The target is uracil phosphoribosyltransferase.

Target sequence: MKQVFISQHPLVHHKLTLLRRATTEPKKFRELVSELSQFLLYEATLDLPLQERAIDTPLAPYHGHQIAERIGLVPILRAGLGMVDPILDLIPTAHVWHLGLYRDHATLQPVTYYNKLPPEVDVDLCLVLDPMLATGGSAVAAVSILKEWGASRIKFLGLIAAPEGVRALHEAHPNVPIHLAALDDHLNDRGYIVPGLGDAGDRLFGTG

Starting binder sequence: HMTLEEVREYARETKARIKNMSDEELEAEFEKVLEILMEQIDEMTDEKIYTWAKLLEALQDELIRRAEEKKAQ

All structures and outcomes here are computed predictions, and none has been measured.

## Trial 1: E39S

Problem: Is the binder mutation E39S predicted to compromise binding relative to the starting design?

Solution: No, it's an improvement. Neither glutamate nor serine at this helix 2 position holds a steady contact with the target, so the contacts don't explain the gain. The E39S design becomes the baseline, the best so far, on which further mutations are made.

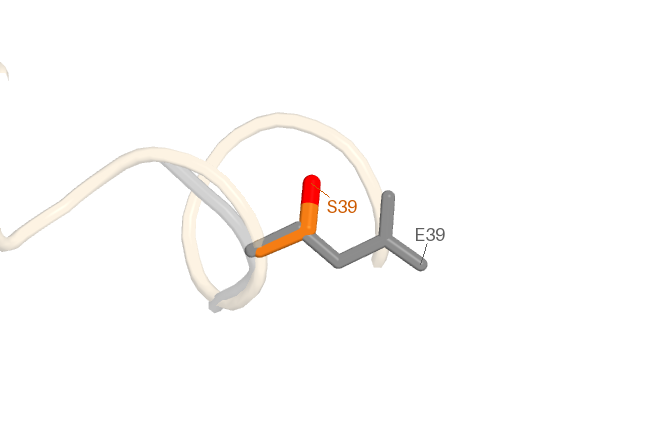
E39S has no target residue near enough to draw; close-ups show the old side chain in gray, the new one in orange and target residues in blue. These views use one predicted model apiece and draw its polar contacts as dashes; only those that persist from model to model count as bonds in the text.

## Trial 2: Y50I

Problem: Is predicted binding lower or higher after Y50I in helix 3?

Solution: Neither; it is essentially the same. Tyrosine rests against the target's T207 and isoleucine against neighbouring G206, suggesting that this loop needs no aromatic partner. The baseline keeps Y50.

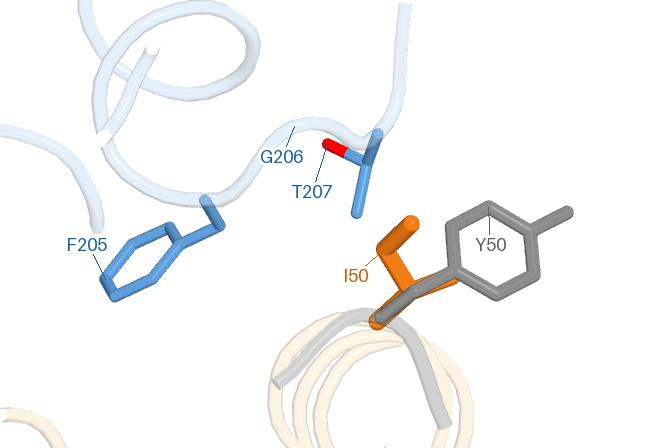
Y50I beside target residues F205, G206 and T207.

## Trial 3: E31D and L34K

Problem: Should E31D with L34K, both in helix 2, count as a predicted gain of binding?

Solution: No, it is a large loss, and the binder can no longer be placed reliably. In the baseline, E31 hydrogen-bonds to target Y114, and L34 nestles against target L77, L81 and H98. Aspartate may fall short of Y114, and lysine may bury a charge in a mostly nonpolar patch, but their effects cannot be separated. Neither is kept.

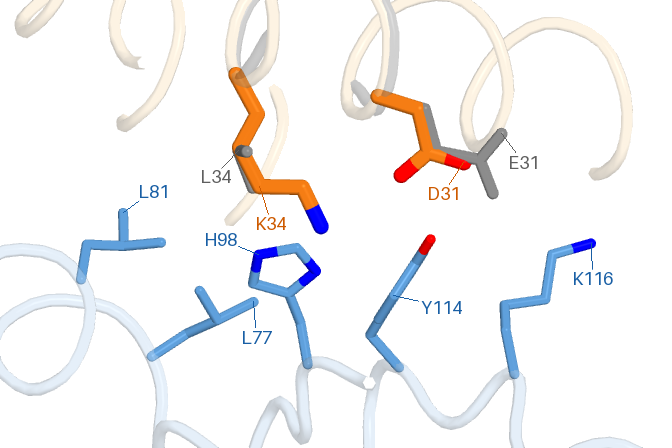
L34K and E31D, laid onto the earlier design's pose, with target L77, L81, H98, Y114 and K116.

## Trial 4: E31V and E57R

Problem: Is the variant with E31V and E57R expected to bind the target worse?

Solution: Yes, far worse, and its position on the target is uncertain. Valine cannot make E31's hydrogen bond to target Y114. On helix 3, E57 forms a salt bridge with target R78 while lying near target D202, and arginine would reverse the charge facing both. Either mutation could be responsible, and both are dropped.

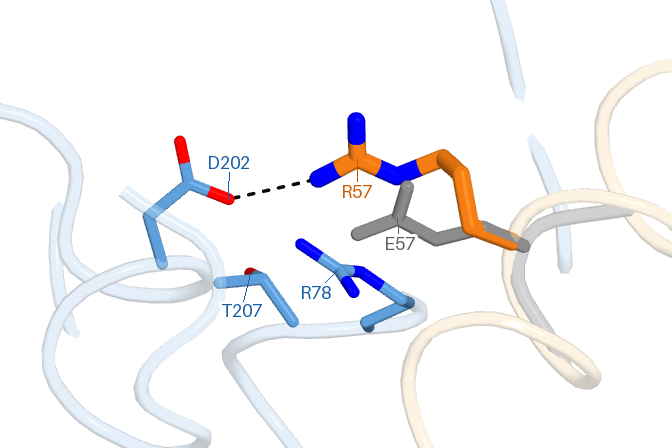
E57R with target R78, D202 and T207.

## Trial 5: L34I and I41T

Problem: Where does the helix 2 pair L34I and I41T land relative to the baseline?

Solution: Above it in predicted binding. I34 keeps leucine's contacts with target L77 and H98 but gives up L81, while T41 stays against target R30 and leaves F205. Binder F30 gains target Y113, and binder M38 trades target F205 for V84 and H98. The helix may settle into a better fit, though neither mutation can be credited alone. Both join the baseline.

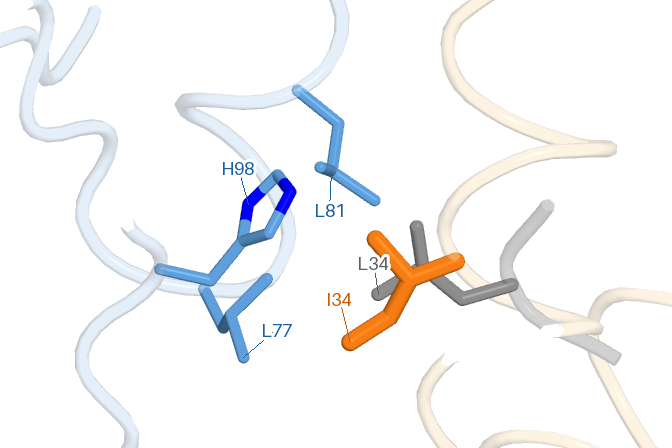
L34I with target L77, L81 and H98.

## Trial 6: L37M

Problem: Does L37M in helix 2 compromise modelled binding?

Solution: No, it matches the baseline. Both side chains lie against target F205, which seems to accept either nonpolar partner. Contacts shift elsewhere without net benefit, and L37 stays.

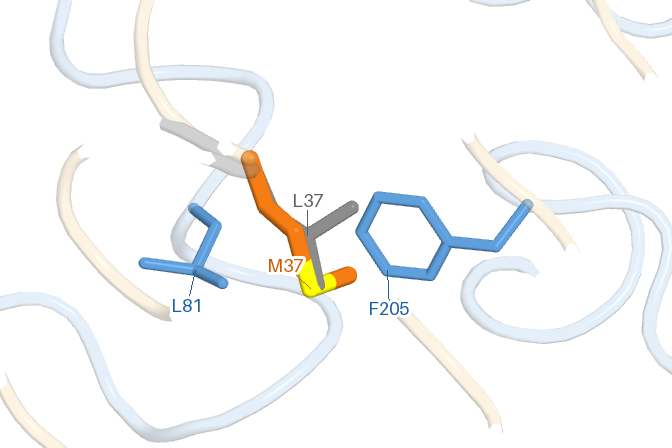
L37M with target L81 and F205.

## Trial 7: F30Y

Problem: Is computed binding lower or higher after F30Y in helix 2?

Solution: Much lower. Tyrosine retains phenylalanine's contacts with target L77, Y113 and Y114 and even adds a hydrogen bond to Y113. However, binder M38 loses target L81, and binder T41 loses target R30. Perhaps stripping water from the hydroxyl and making room for it costs more than the bond returns. F30 stays.

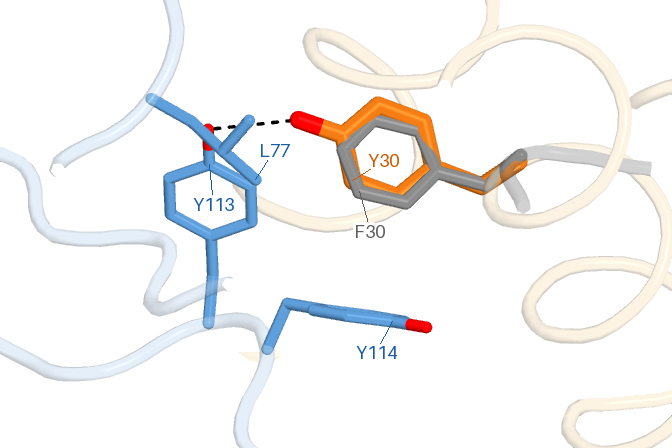
F30Y with target L77, Y113 and Y114.

## Trial 8: K71N

Problem: Should K71N, near the end of helix 3, be considered a gain-of-binding mutation?

Solution: No, it is predicted to be neutral. A salt bridge with target D104 gives way to a hydrogen bond with target Y102, which binder A67 now also touches. These changes may offset each other. The baseline keeps K71.

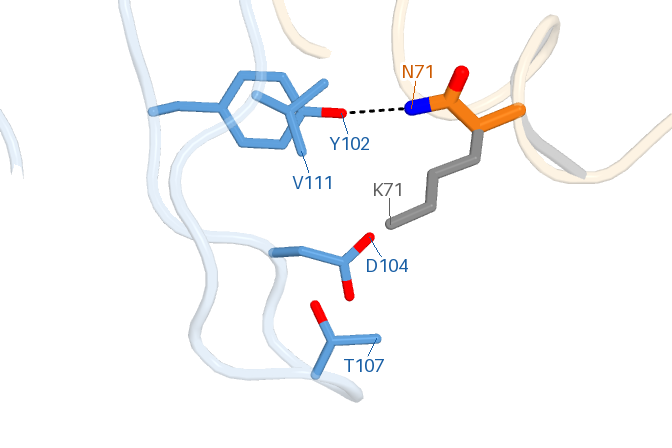
K71N with target Y102, D104, T107 and V111.

## Trial 9: E31W

Problem: Is the E31W variant predicted to bind worse?

Solution: Yes, worse. Glutamate lies against target Y114 and hydrogen-bonds to it, whereas tryptophan only grazes Y114 and target H98. The bulky ring apparently finds no snug site to make up for the lost polar contact. E31 stays.

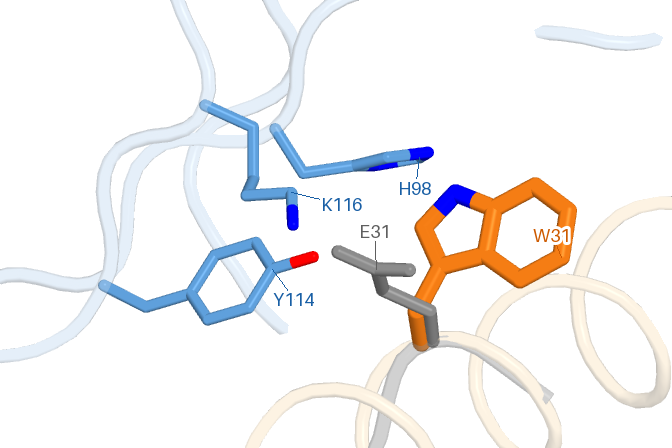
E31W with target H98, Y114 and K116.

## Trial 10: E27V

Problem: Where does E27V in helix 2 land relative to the baseline?

Solution: On par in predicted binding. Glutamate touches target Y114 and forms a salt bridge with target K116, while valine scarcely reaches either. The bridge seems to add little, as is common where water competes for the charges. E27 stays.

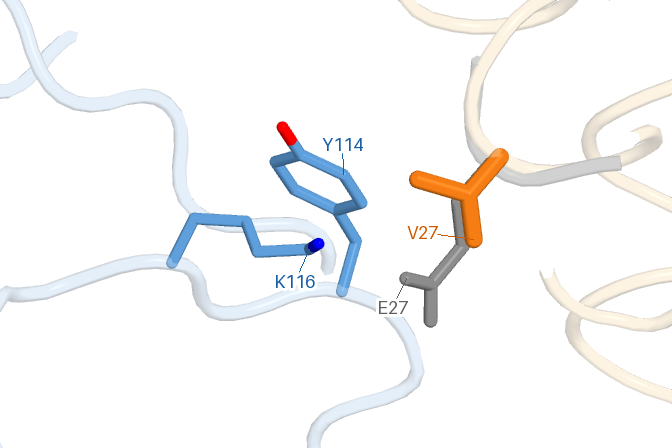
E27V with target Y114 and K116.

## Trial 11: E27Q and K71H

Problem: Do E27Q and K71H together compromise predicted binding?

Solution: No, they match the baseline. Q27 still touches target Y114 and replaces the salt bridge to target K116 with a hydrogen bond. H71 loses the bridge to target D104, only brushing it and Y102. Both bridges again look dispensable, and the baseline is unchanged.

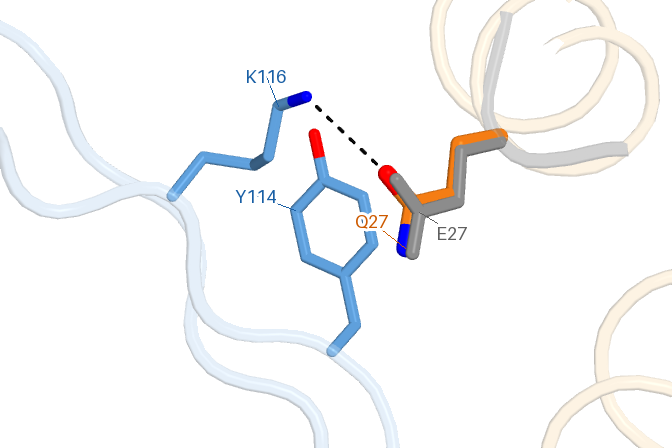
E27Q with target Y114 and K116.

## Trial 12: E27Y and M38W

Problem: Is modelled binding lower or higher after E27Y and M38W in helix 2?

Solution: Much lower. Y27 keeps target Y114 but loses K116. W38 leaves target L81, keeps V84 and H98, and spreads onto D85, L88 and V96. Binder D42 now sits near the like-charged target D85, and binder T41 loses target R30. Since other replacements at 27 are tolerated, tryptophan's bulk is the likelier cause, though it is not tested alone. Neither is kept.

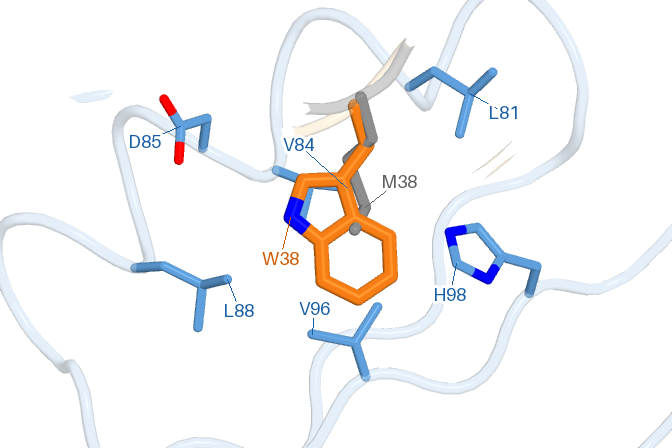
M38W with target L81, V84, D85, L88, V96 and H98.

## Trial 13: K71R

Problem: Should K71R count as a predicted gain of binding?

Solution: No, it is neutral. Arginine preserves the positive charge and the salt bridge to target D104, and its added contact with target V111 brings no evident benefit. K71 stays.

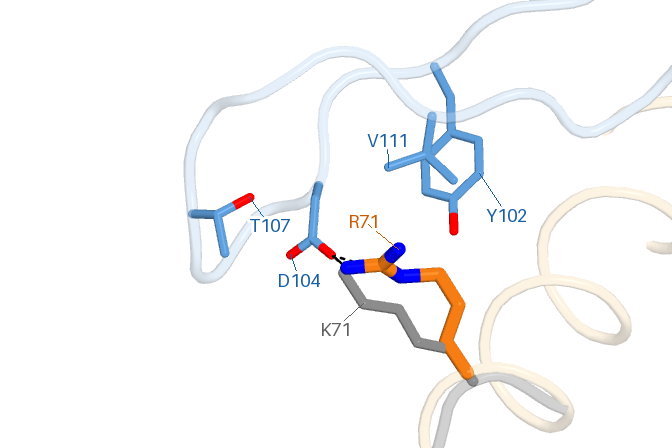
K71R with target Y102, D104, T107 and V111.

## Trial 14: K19P

Problem: Is the K19P variant, altered in helix 1, expected to bind worse?

Solution: No, about equally. Neither residue makes lasting contact with the target. Proline often disrupts helices, but this position appears to tolerate it. The baseline keeps K19.

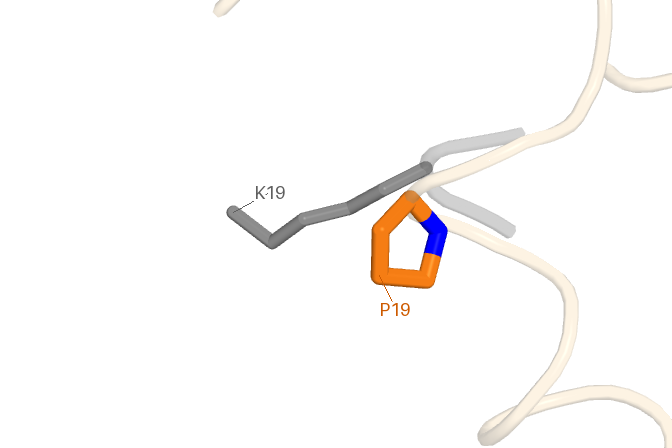
K19P, with no target residue close enough to draw.

## Trial 15: M38Y

Problem: Where does M38Y land relative to the baseline?

Solution: Below it in predicted binding. Tyrosine keeps methionine's contacts with target L81, V84 and H98 and adds V96. As in the tryptophan variant, binder D42 approaches target D85 and binder T41 loses target R30. Binder E31 also stops resting against target Y114. A large ring here may nudge helix 2 out of place, and the mutation is dropped.

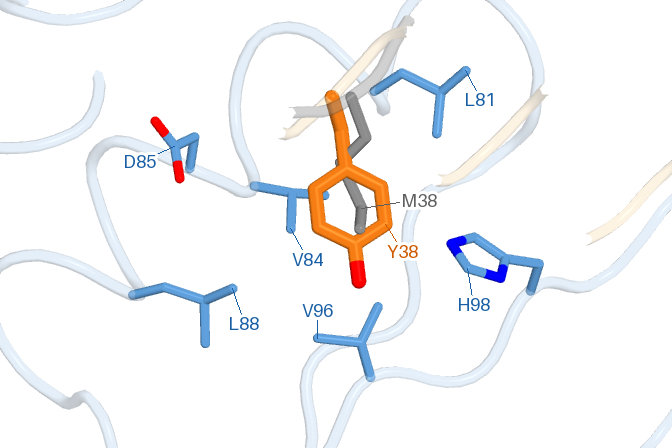
M38Y with target L81, V84, D85, L88, V96 and H98.

## Trial 16: M38Q

Problem: Does M38Q compromise computed binding relative to the baseline?

Solution: No, it's an improvement. Glutamine still lies against target L81 and V84, and its amide hydrogen-bonds to target D85 and H98. Binder S39 also gains a hydrogen bond to D85, and binder I34 reaches target Y114, although binder E31 loses its hold there. A slender side chain with a polar tip seems to suit this partly nonpolar, partly polar site. M38Q joins the baseline.

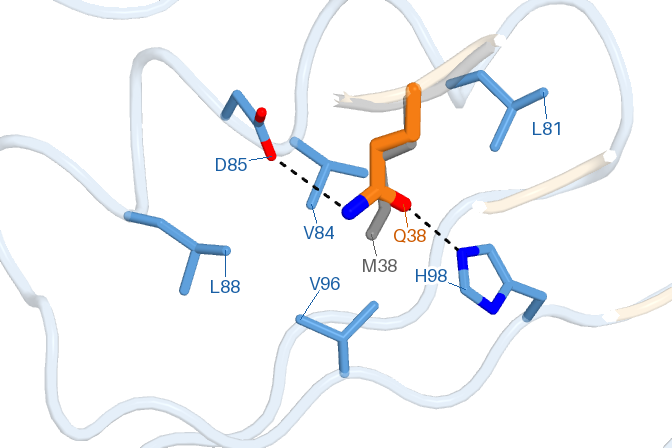
M38Q with target L81, V84, D85, L88, V96 and H98.

## Trial 17: Q60T

Problem: Is predicted binding lower or higher after Q60T in helix 3?

Solution: Neither; it is essentially the same. Threonine stays against target Y113 without glutamine's hydrogen bond. Binder E31 regains target Y114, while binder S39 and T41 lose target D85 and R30, respectively. The bond to Y113 appears optional, but the baseline keeps Q60.

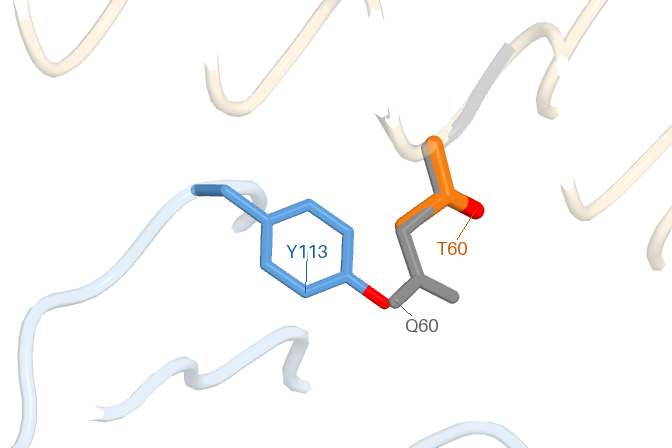
Q60T with target Y113.

## Trial 18: Y50E

Problem: Should Y50E be considered a gain-of-binding mutation?

Solution: No, its predicted effect is neutral. Tyrosine leans on target T207, whereas glutamate only skims target F205, G206 and T207. Together with Y50I, this suggests that position 50 contributes little. Y50 stays.

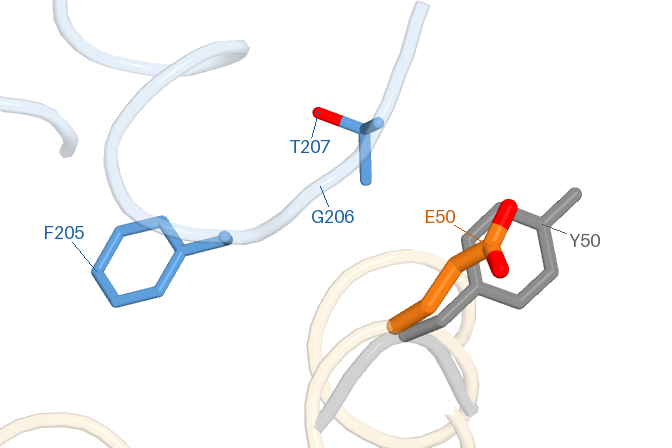
Y50E with target F205, G206 and T207.

## The final design

The best design carries E39S, L34I, I41T and M38Q. It is predicted to bind far better than the starting design, and its interface is modelled with confidence.

Final binder sequence: HMTLEEVREYARETKARIKNMSDEELEAEFEKVIEILQSQTDEMTDEKIYTWAKLLEALQDELIRRAEEKKAQ

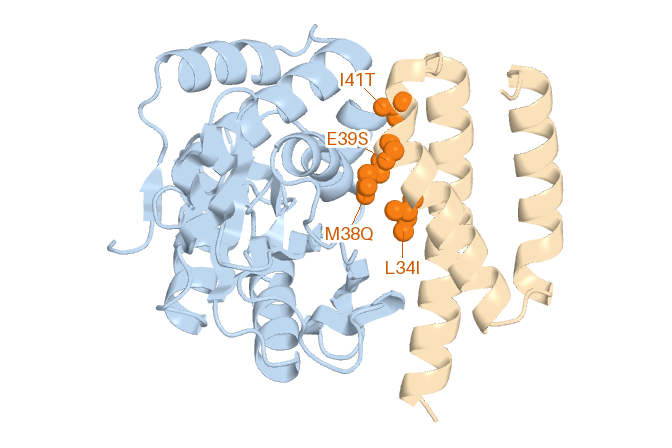
The whole final complex, with the target in pale blue, the binder in pale orange and side chains that differ from the start as orange spheres.

## What the target wants

The predictions favor a nonpolar centre on binder helix 2, with phenylalanine at 30 against target L77, Y113 and Y114, and an aliphatic residue at 34 against target L77 and H98. Beside it, they favor glutamine at 38, which covers target L81 and V84 while hydrogen-bonding to D85 and H98. Serine is preferred to glutamate at 39, and threonine at 41 is favored together with isoleucine at 34. Leucine or methionine at 37 suits target F205.

On helix 3, binder I49 and A53 also meet F205, while binder L63, I64 and A67 gather around target Y113, though none of these is varied. Binder E57 pairs with target R78. Binder positions 27, 50, 60 and 71 tolerate substitution, with no predicted gain from those tried.

The predictions disfavor tyrosine at binder position 30, large aromatic rings at 38 and tryptophan in place of E31. Positive charges at 34 and 57 also look risky, although each is tested only alongside a mutation at 31.